Engineer: The target is a ThiS family protein from Chloroflexota: MKVTVELTGAARAHAGVKTLSLDLPDTATYRDIVRELAKHFPQLVGWLIAPDGESFLSSNMLVINGDLATPVMVLDENPADGEHLILMSVITGG

The starting minibinder is: SPAAERAYLEEFLSLARSVFKGANKKQAQYLLALLNELVRRHPVVKSVPGFKELYDAVKRRAAQ

The two are predicted to dock like this:
Amino acid sequence: MKVTVELTGAARAHAGVKTLSLDLPDTATYRDIVRELAKHFPQLVGWLIAPDGESFLSSNMLVINGDLATPVMVLDENPADGEHLILMSVITGG
Amino acid sequence: SPAAERAYLEEFLSLARSVFKGANKKQAQYLLALLNELVRRHPVVKSVPGFKELYDAVKRRAAQ
Repeated sequence: MKVTVELTGAARAHAGVKTLSLDLPDTATYRDIVRELAKHFPQLVGWLIAPDGESFLSSNMLVINGDLATPVMVLDENPADGEHLILMSVITGG
Repeated sequence: SPAAERAYLEEFLSLARSVFKGANKKQAQYLLALLNELVRRHPVVKSVPGFKELYDAVKRRAAQ
């Protein structure tokens, strides 16, 4: 399955990219998306991504296909092919 | 920098307004929690144009 992750604000500046396209097994979860982001952008661990690399911090606005999601409630759910995620922290990183 | 903080807050609020359009009660409750945390971390957000209107609208939907 294919998933697009859009990074906004300080996350975009730190990562150097606005979007990342991920190819995942059809059995993948949103937690697998977190793991891939931590692998591609270790500099996001500790403020956008939890220190263990396994979840988004709860102080983030997570938007899945235009709908606001609660990160802790969705981590073990499976994304659909073609999903678009937007991540934005309440922490400005300044 | 205060200018970078202001720009980030404006971007945050733009996204918040976008997701608010389709938000149900539970989503509005979560968005309200995010806006409260935003104010706690960045008090200057209360002076950003449009913040009060968004905050009040989110609060009303969260209370439905």

Analyst: All structures and outcomes here are computed predictions, untested by experiment.

Engineer: In the binder's first helix, L15 rests against target M61, V63, I86 and M88, and V19 against target V63 and L68. Does L15→E with V19→I gain or lose affinity?

Analyst: It loses predicted affinity, and no reliable binding position emerges. Burying a charge among hydrophobic residues is a likely cause, though V19→I may contribute.

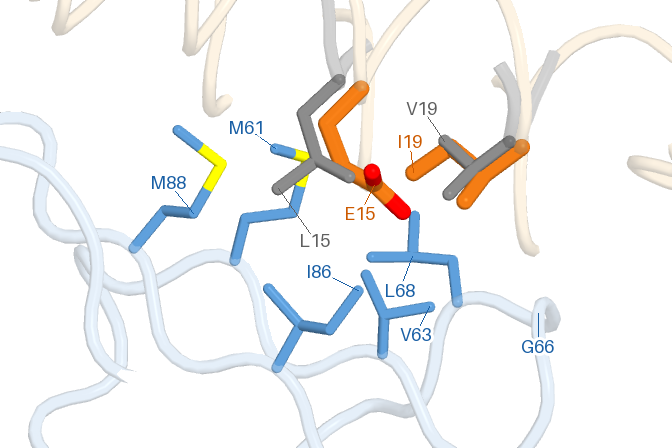
L15→E and V19→I near target M61, V63 and L68, with old side chains gray, new ones orange and target residues blue. These views use one predicted model apiece and draw its polar contacts as dashes; only those that persist from model to model count as bonds in the text.

Engineer: In the binder's second helix, L34 touches target S59 and M61, and R41 touches target I91. After L34→S and R41→V, does it attach better?

Analyst: No, about as before in the prediction, so the start remains the running best. S34 hydrogen-bonds to the target's S59 backbone and V41 meets target V90, perhaps offsetting the lost packing.

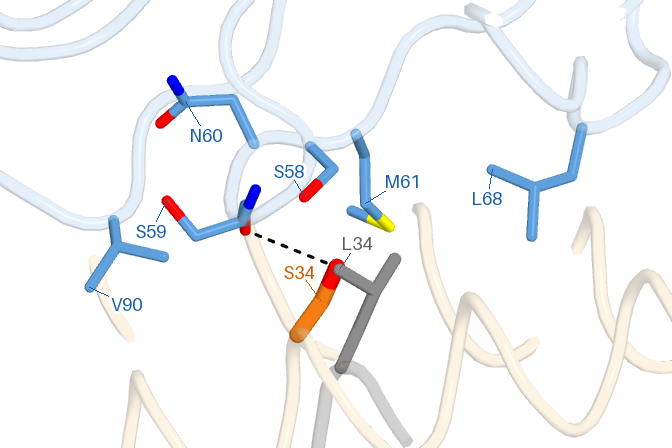
L34→S beside target S59 and M61.

Engineer: Binder E11, A16 and L31 touch target M88, M61 and L68, respectively. Are E11→T, A16→Q and L31→F bad news for binding?

Analyst: Yes, very bad news, with no dependable complex predicted. The larger side chains at 16 and 31 may crowd the interface.

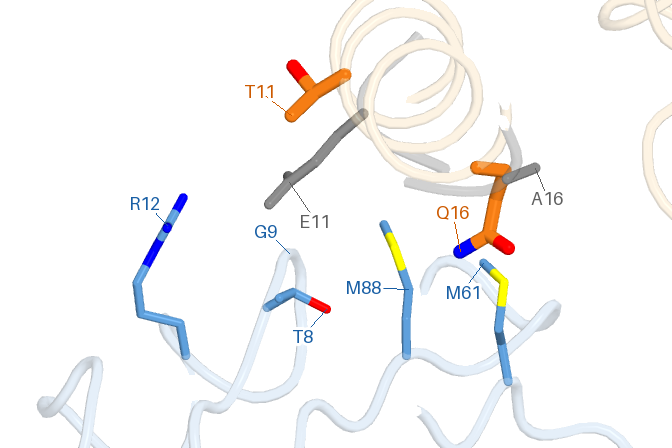
E11→T and A16→Q, laid onto the earlier design's pose, near target M61 and M88.

Engineer: Binder Y30, in helix two, hydrogen-bonds to the target backbone at S58 and N60 and touches L68 and P71. L31 also meets target L68, and binder loop residue H42 meets target T92. What do Y30→F, L31→H and H42→F do to affinity?

Analyst: They lower predicted affinity sharply, leaving the binder's placement uncertain. Polar histidine may suit target L68 poorly, but its effect isn't isolated.

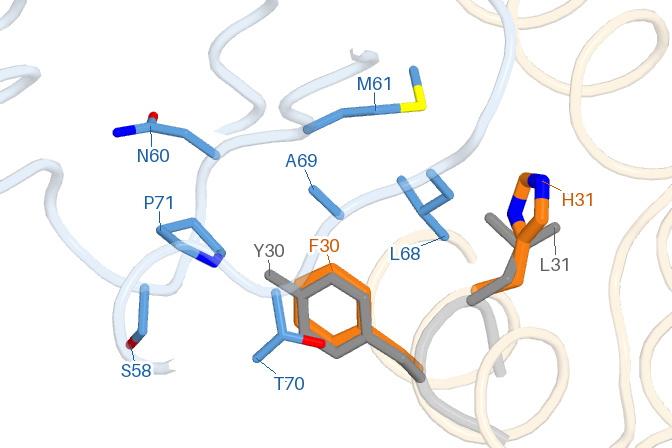
Y30→F and L31→H near target S58, N60 and L68.

Engineer: Binder V19 lies against target V63 and L68, and Q27, in helix two, hydrogen-bonds to that leucine's backbone. Is binding preserved, improved or reduced following V19→I and Q27→L?

Analyst: Greatly reduced, by prediction, with no trustworthy contacts to explain it. Both mutants carrying V19→I fare poorly, so space there may be tight.

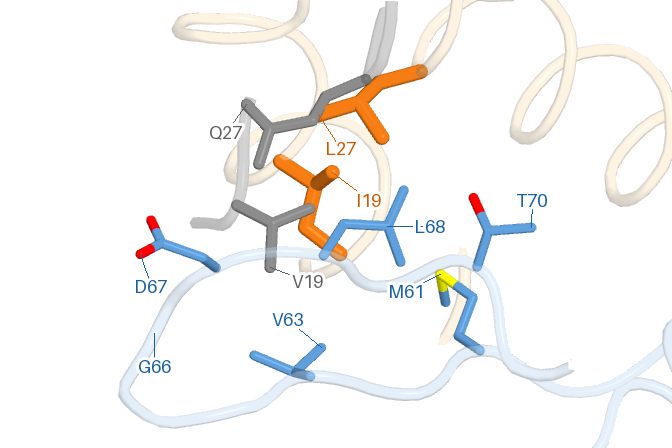
V19→I and Q27→L near target V63 and L68.

Engineer: Binder Q27 and L31 contact target L68, while L34 contacts target S59 and M61. Rate Q27→K, L31→R and L34→A as positive, negative or null for affinity.

Analyst: Strongly negative, most likely, with no settled arrangement predicted. Adding charges beside target L68 while shortening L34 probably spoils hydrophobic packing.

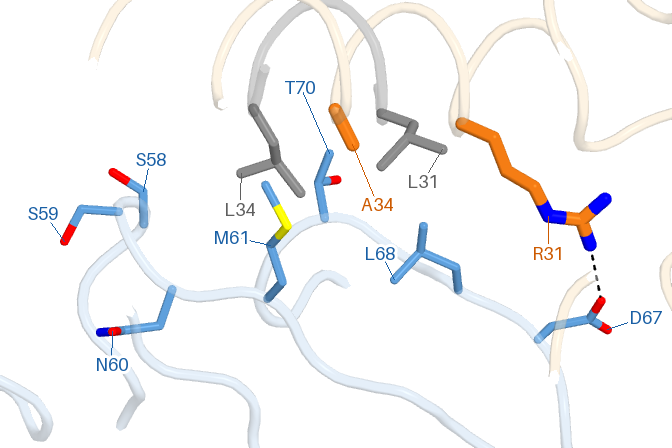
L34→A and L31→R near target S59, M61 and L68.

Engineer: Binder L15 sits among target M61, V63, I86 and M88, and H42 against target T92. Does L15→F with H42→V gain or lose affinity?

Analyst: It loses predicted affinity. F15 trades target V63 for T8, and V42 only grazes target V90 and T92. The ring may fit less well, or valine may be too short.

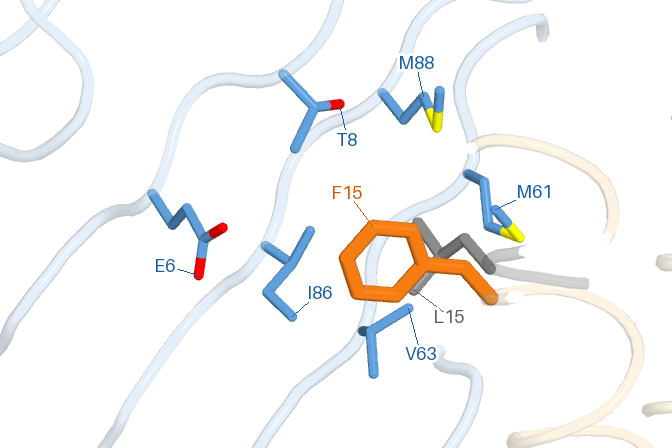
L15→F among target T8, M61, V63, I86 and M88.

Engineer: Binder L15 covers that same patch, Y30 bonds to the target's S58 and N60 backbone, and L38, in helix two, touches target V90. After L15→I, Y30→S and L38→F, does it attach better?

Analyst: No, modelled binding is about as before. I15 touches target T8 and M61, S30 skims target L68 and T70, and F38 keeps target V90. Tyrosine's hydrogen bonds seem dispensable in this combination.

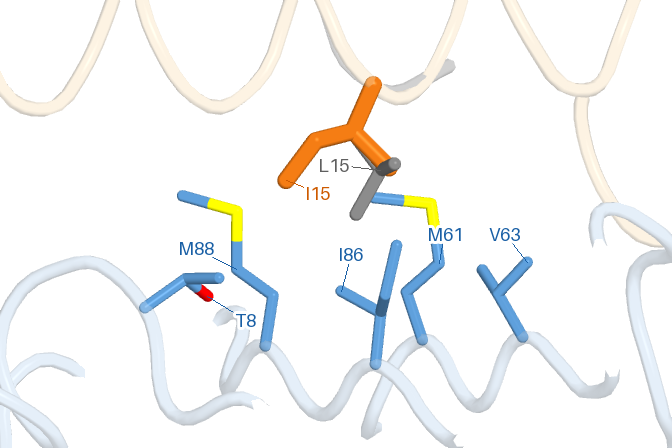
L15→I near target T8 and M61.

Engineer: Binder F12, in helix one, contacts target M61, M88 and V90, and H42 contacts target T92. Are F12→W and H42→Y bad news for binding?

Analyst: No, the prediction is good news, and this becomes the running best. W12 keeps target M61 and M88, Y42 adds a hydrogen bond to the target's T92 backbone, and binder Y8 gains one to target T8. The broader ring, the new bonds or both may help.

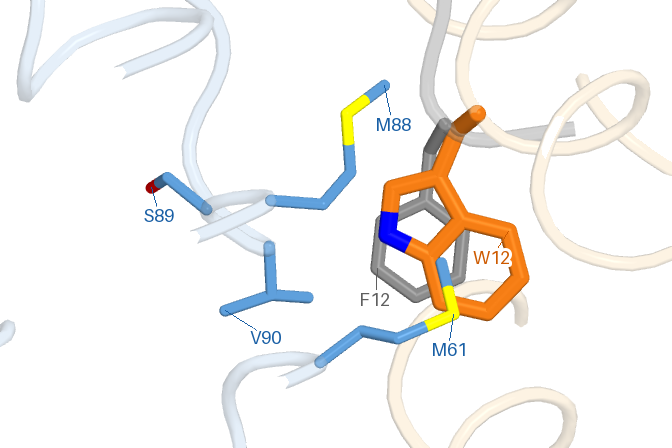
F12→W beside target M61, M88 and V90.

Engineer: Binder Y8, in helix one, now bonds to target T8 and the S89 backbone. Q27 and Y30 bond to the target backbone too. What do Y8→A, Q27→A and Y30→K do to affinity?

Analyst: They lower predicted affinity greatly, and no convincing complex forms. Removing aromatic packing and hydrogen bonds from both helices is probably too much at once.

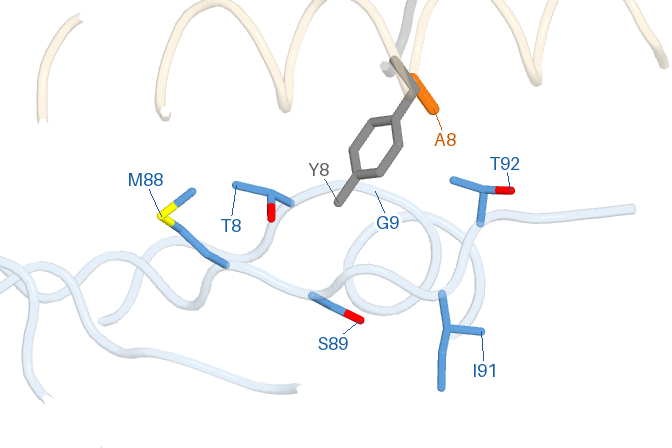
Y8→A near target T8, S89 and T92.

Engineer: Binder Y8 also leans on target G9, M88 and T92, and L34 on target S59 and M61. Is binding preserved, improved or reduced following Y8→N and L34→Y?

Analyst: Much reduced, in the prediction. N8 only brushes the target. Y34 bonds to the target's N60 backbone and reaches L68, while binder Y30 loses target L68 and P71. Asparagine may be too small, and Y34 may displace its neighbour.

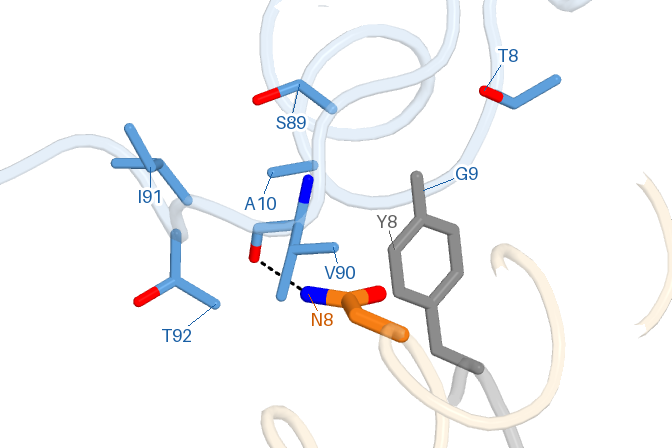
Y8→N near target G9, A10 and T92.

Engineer: Binder Y8 bonds to target T8 and S89, and Y30 to target S58 and N60. Rate Y8→H with Y30→Q for affinity.

Analyst: Negative, most likely, as modelled. H8 touches target G9, A10 and V90 without hydrogen bonds, while Q30 bonds to target T70 and the A69 backbone. Binder Y42 loses its bond to target T92, so looser anchoring around target S89 to T92 may be responsible.

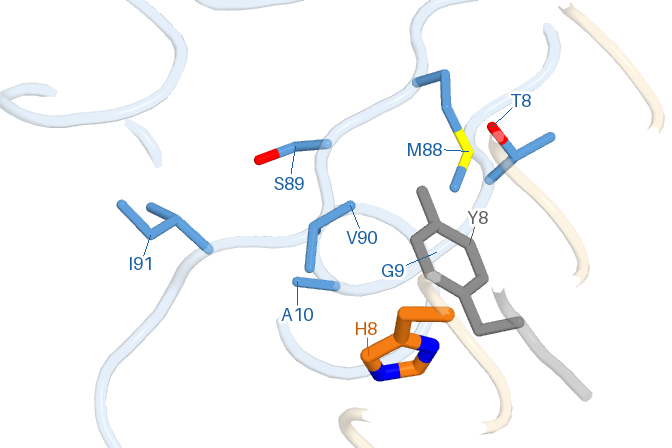
Y8→H near target G9, A10 and V90.

Engineer: Binder Y30 lies against target S58, L68 and P71, and Y42 holds target T92. Does Y30→N with Y42→S gain or lose affinity?

Analyst: Neither; predicted affinity is about conserved, and the running best stands. N30 bonds to target T70 and the A69 backbone, while S42 hardly reaches target T92. New contacts from binder E5 and L9 to that threonine may compensate.

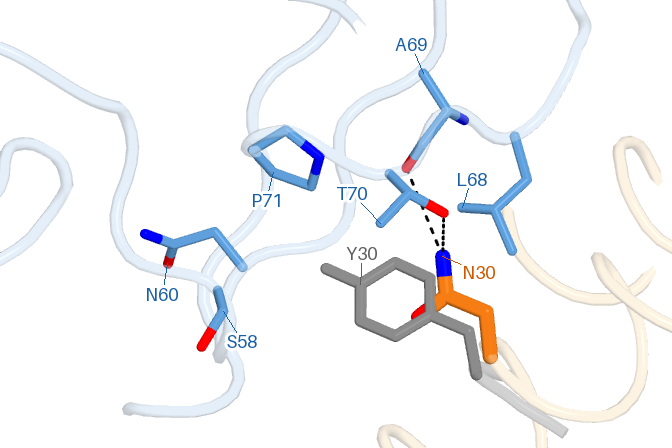
Y30→N near target L68, A69 and T70.

Engineer: Binder Y30 and L31 both press against target L68. After Y30→W and L31→S, does it attach better?

Analyst: No, it is predicted to attach far less well, with no clear placement. Every mutant replacing L31 fares much worse, suggesting that this leucine pairing matters, although L31 never changes alone.

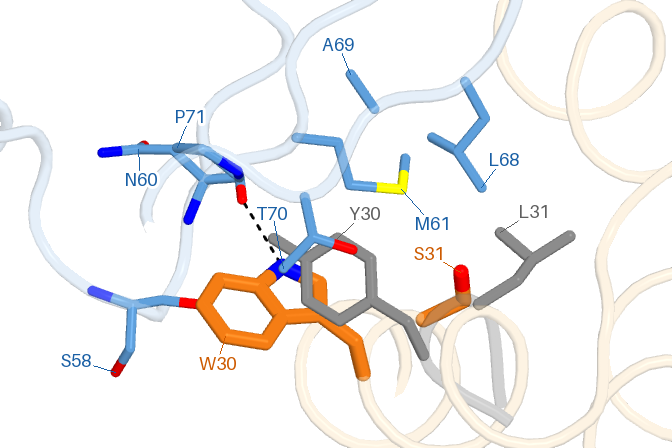
Y30→W and L31→S near target L68 and P71.

Engineer: Binder Y8 bonds to target T8 and S89, while E37, in helix two, now only grazes target V90. Are Y8→H and E37→Q bad news for binding?

Analyst: No, they are good news for predicted binding, and both join the running best. H8 bonds to the target backbone at S89 and V90. Q37 bonds to it at S59 and rests against V90. Since Y8→H also appears in a losing mutant, the gain may come from the neutral amide at 37, or depend on histidine's surroundings.

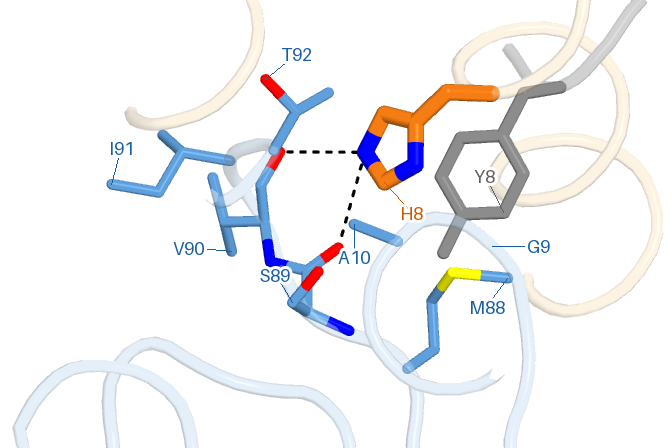
Y8→H beside target S89, V90 and T92.

Engineer: Binder R41 just brushes target I91, and R61, in helix four, has no lasting target contact. What do R41→N and R61→K do to affinity?

Analyst: They lower predicted affinity. Neither new residue holds the target. Binder H8 loses its bond to target V90, and L34 loses target S59 and M61. The effect may be indirect, but the contacts don't show how.

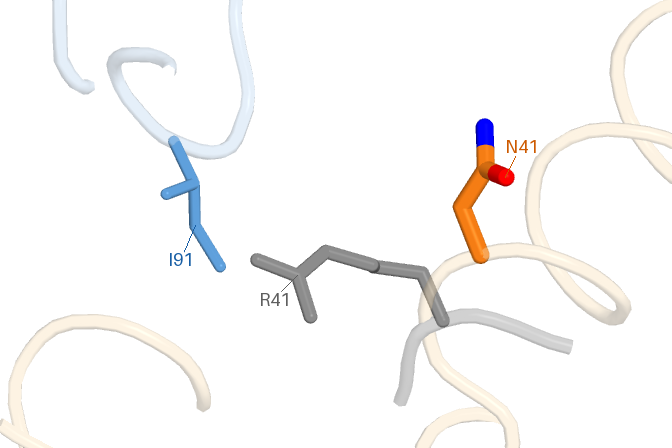
R41→N near target I91.

Engineer: Binder Q27 bonds to the target's L68 backbone. Binder G22, in helix one, and P49, in a loop, make no lasting target contact. Is binding preserved, improved or reduced following G22→N, Q27→I and P49→E?

Analyst: Improved, by prediction, and all three are kept. I27 lies against target L68, which binder L34 now reaches while leaving target M61. N22 skims target D67, and E49 has no steady partner on the target. More hydrophobic cover for L68 may outweigh the lost bond, though no mutation is isolated.

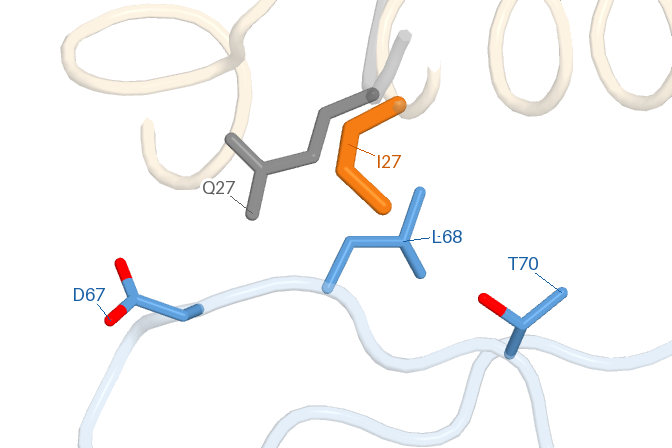
Q27→I near target D67, L68 and T70.

Engineer: Which design is best overall?

Analyst: This last one, predicted to bind far better than the start, with a confidently modelled interface. It carries Y8→H, F12→W, G22→N, Q27→I, E37→Q, H42→Y and P49→E: SPAAERAHLEEWLSLARSVFKNANKKIAQYLLALLNQLVRRYPVVKSVEGFKELYDAVKRRAAQ

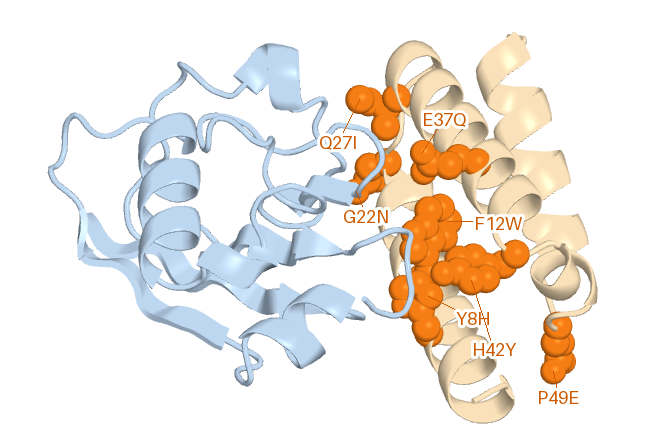
The final complex, with the target pale blue, the binder pale orange and side chains that differ from the start as orange spheres.

Engineer: What does this target want from a binder?

Analyst: The predictions favor a hydrophobic centre. Binder W12 and L15 cover the patch around target M61 and M88, while aliphatic V19, I27, L31 and L34 surround target L68. At the edges, they favor side chains that hydrogen-bond to the target backbone: binder H8 to S89 and V90, Q37 to S59, and Y42 to T92. Binder positions 30 and 34 accept small polar residues in some combinations.

They disfavor replacing binder L31, charge or a ring at 15, isoleucine at 19, and small side chains at 8, although each warning rests on mutants with several changes.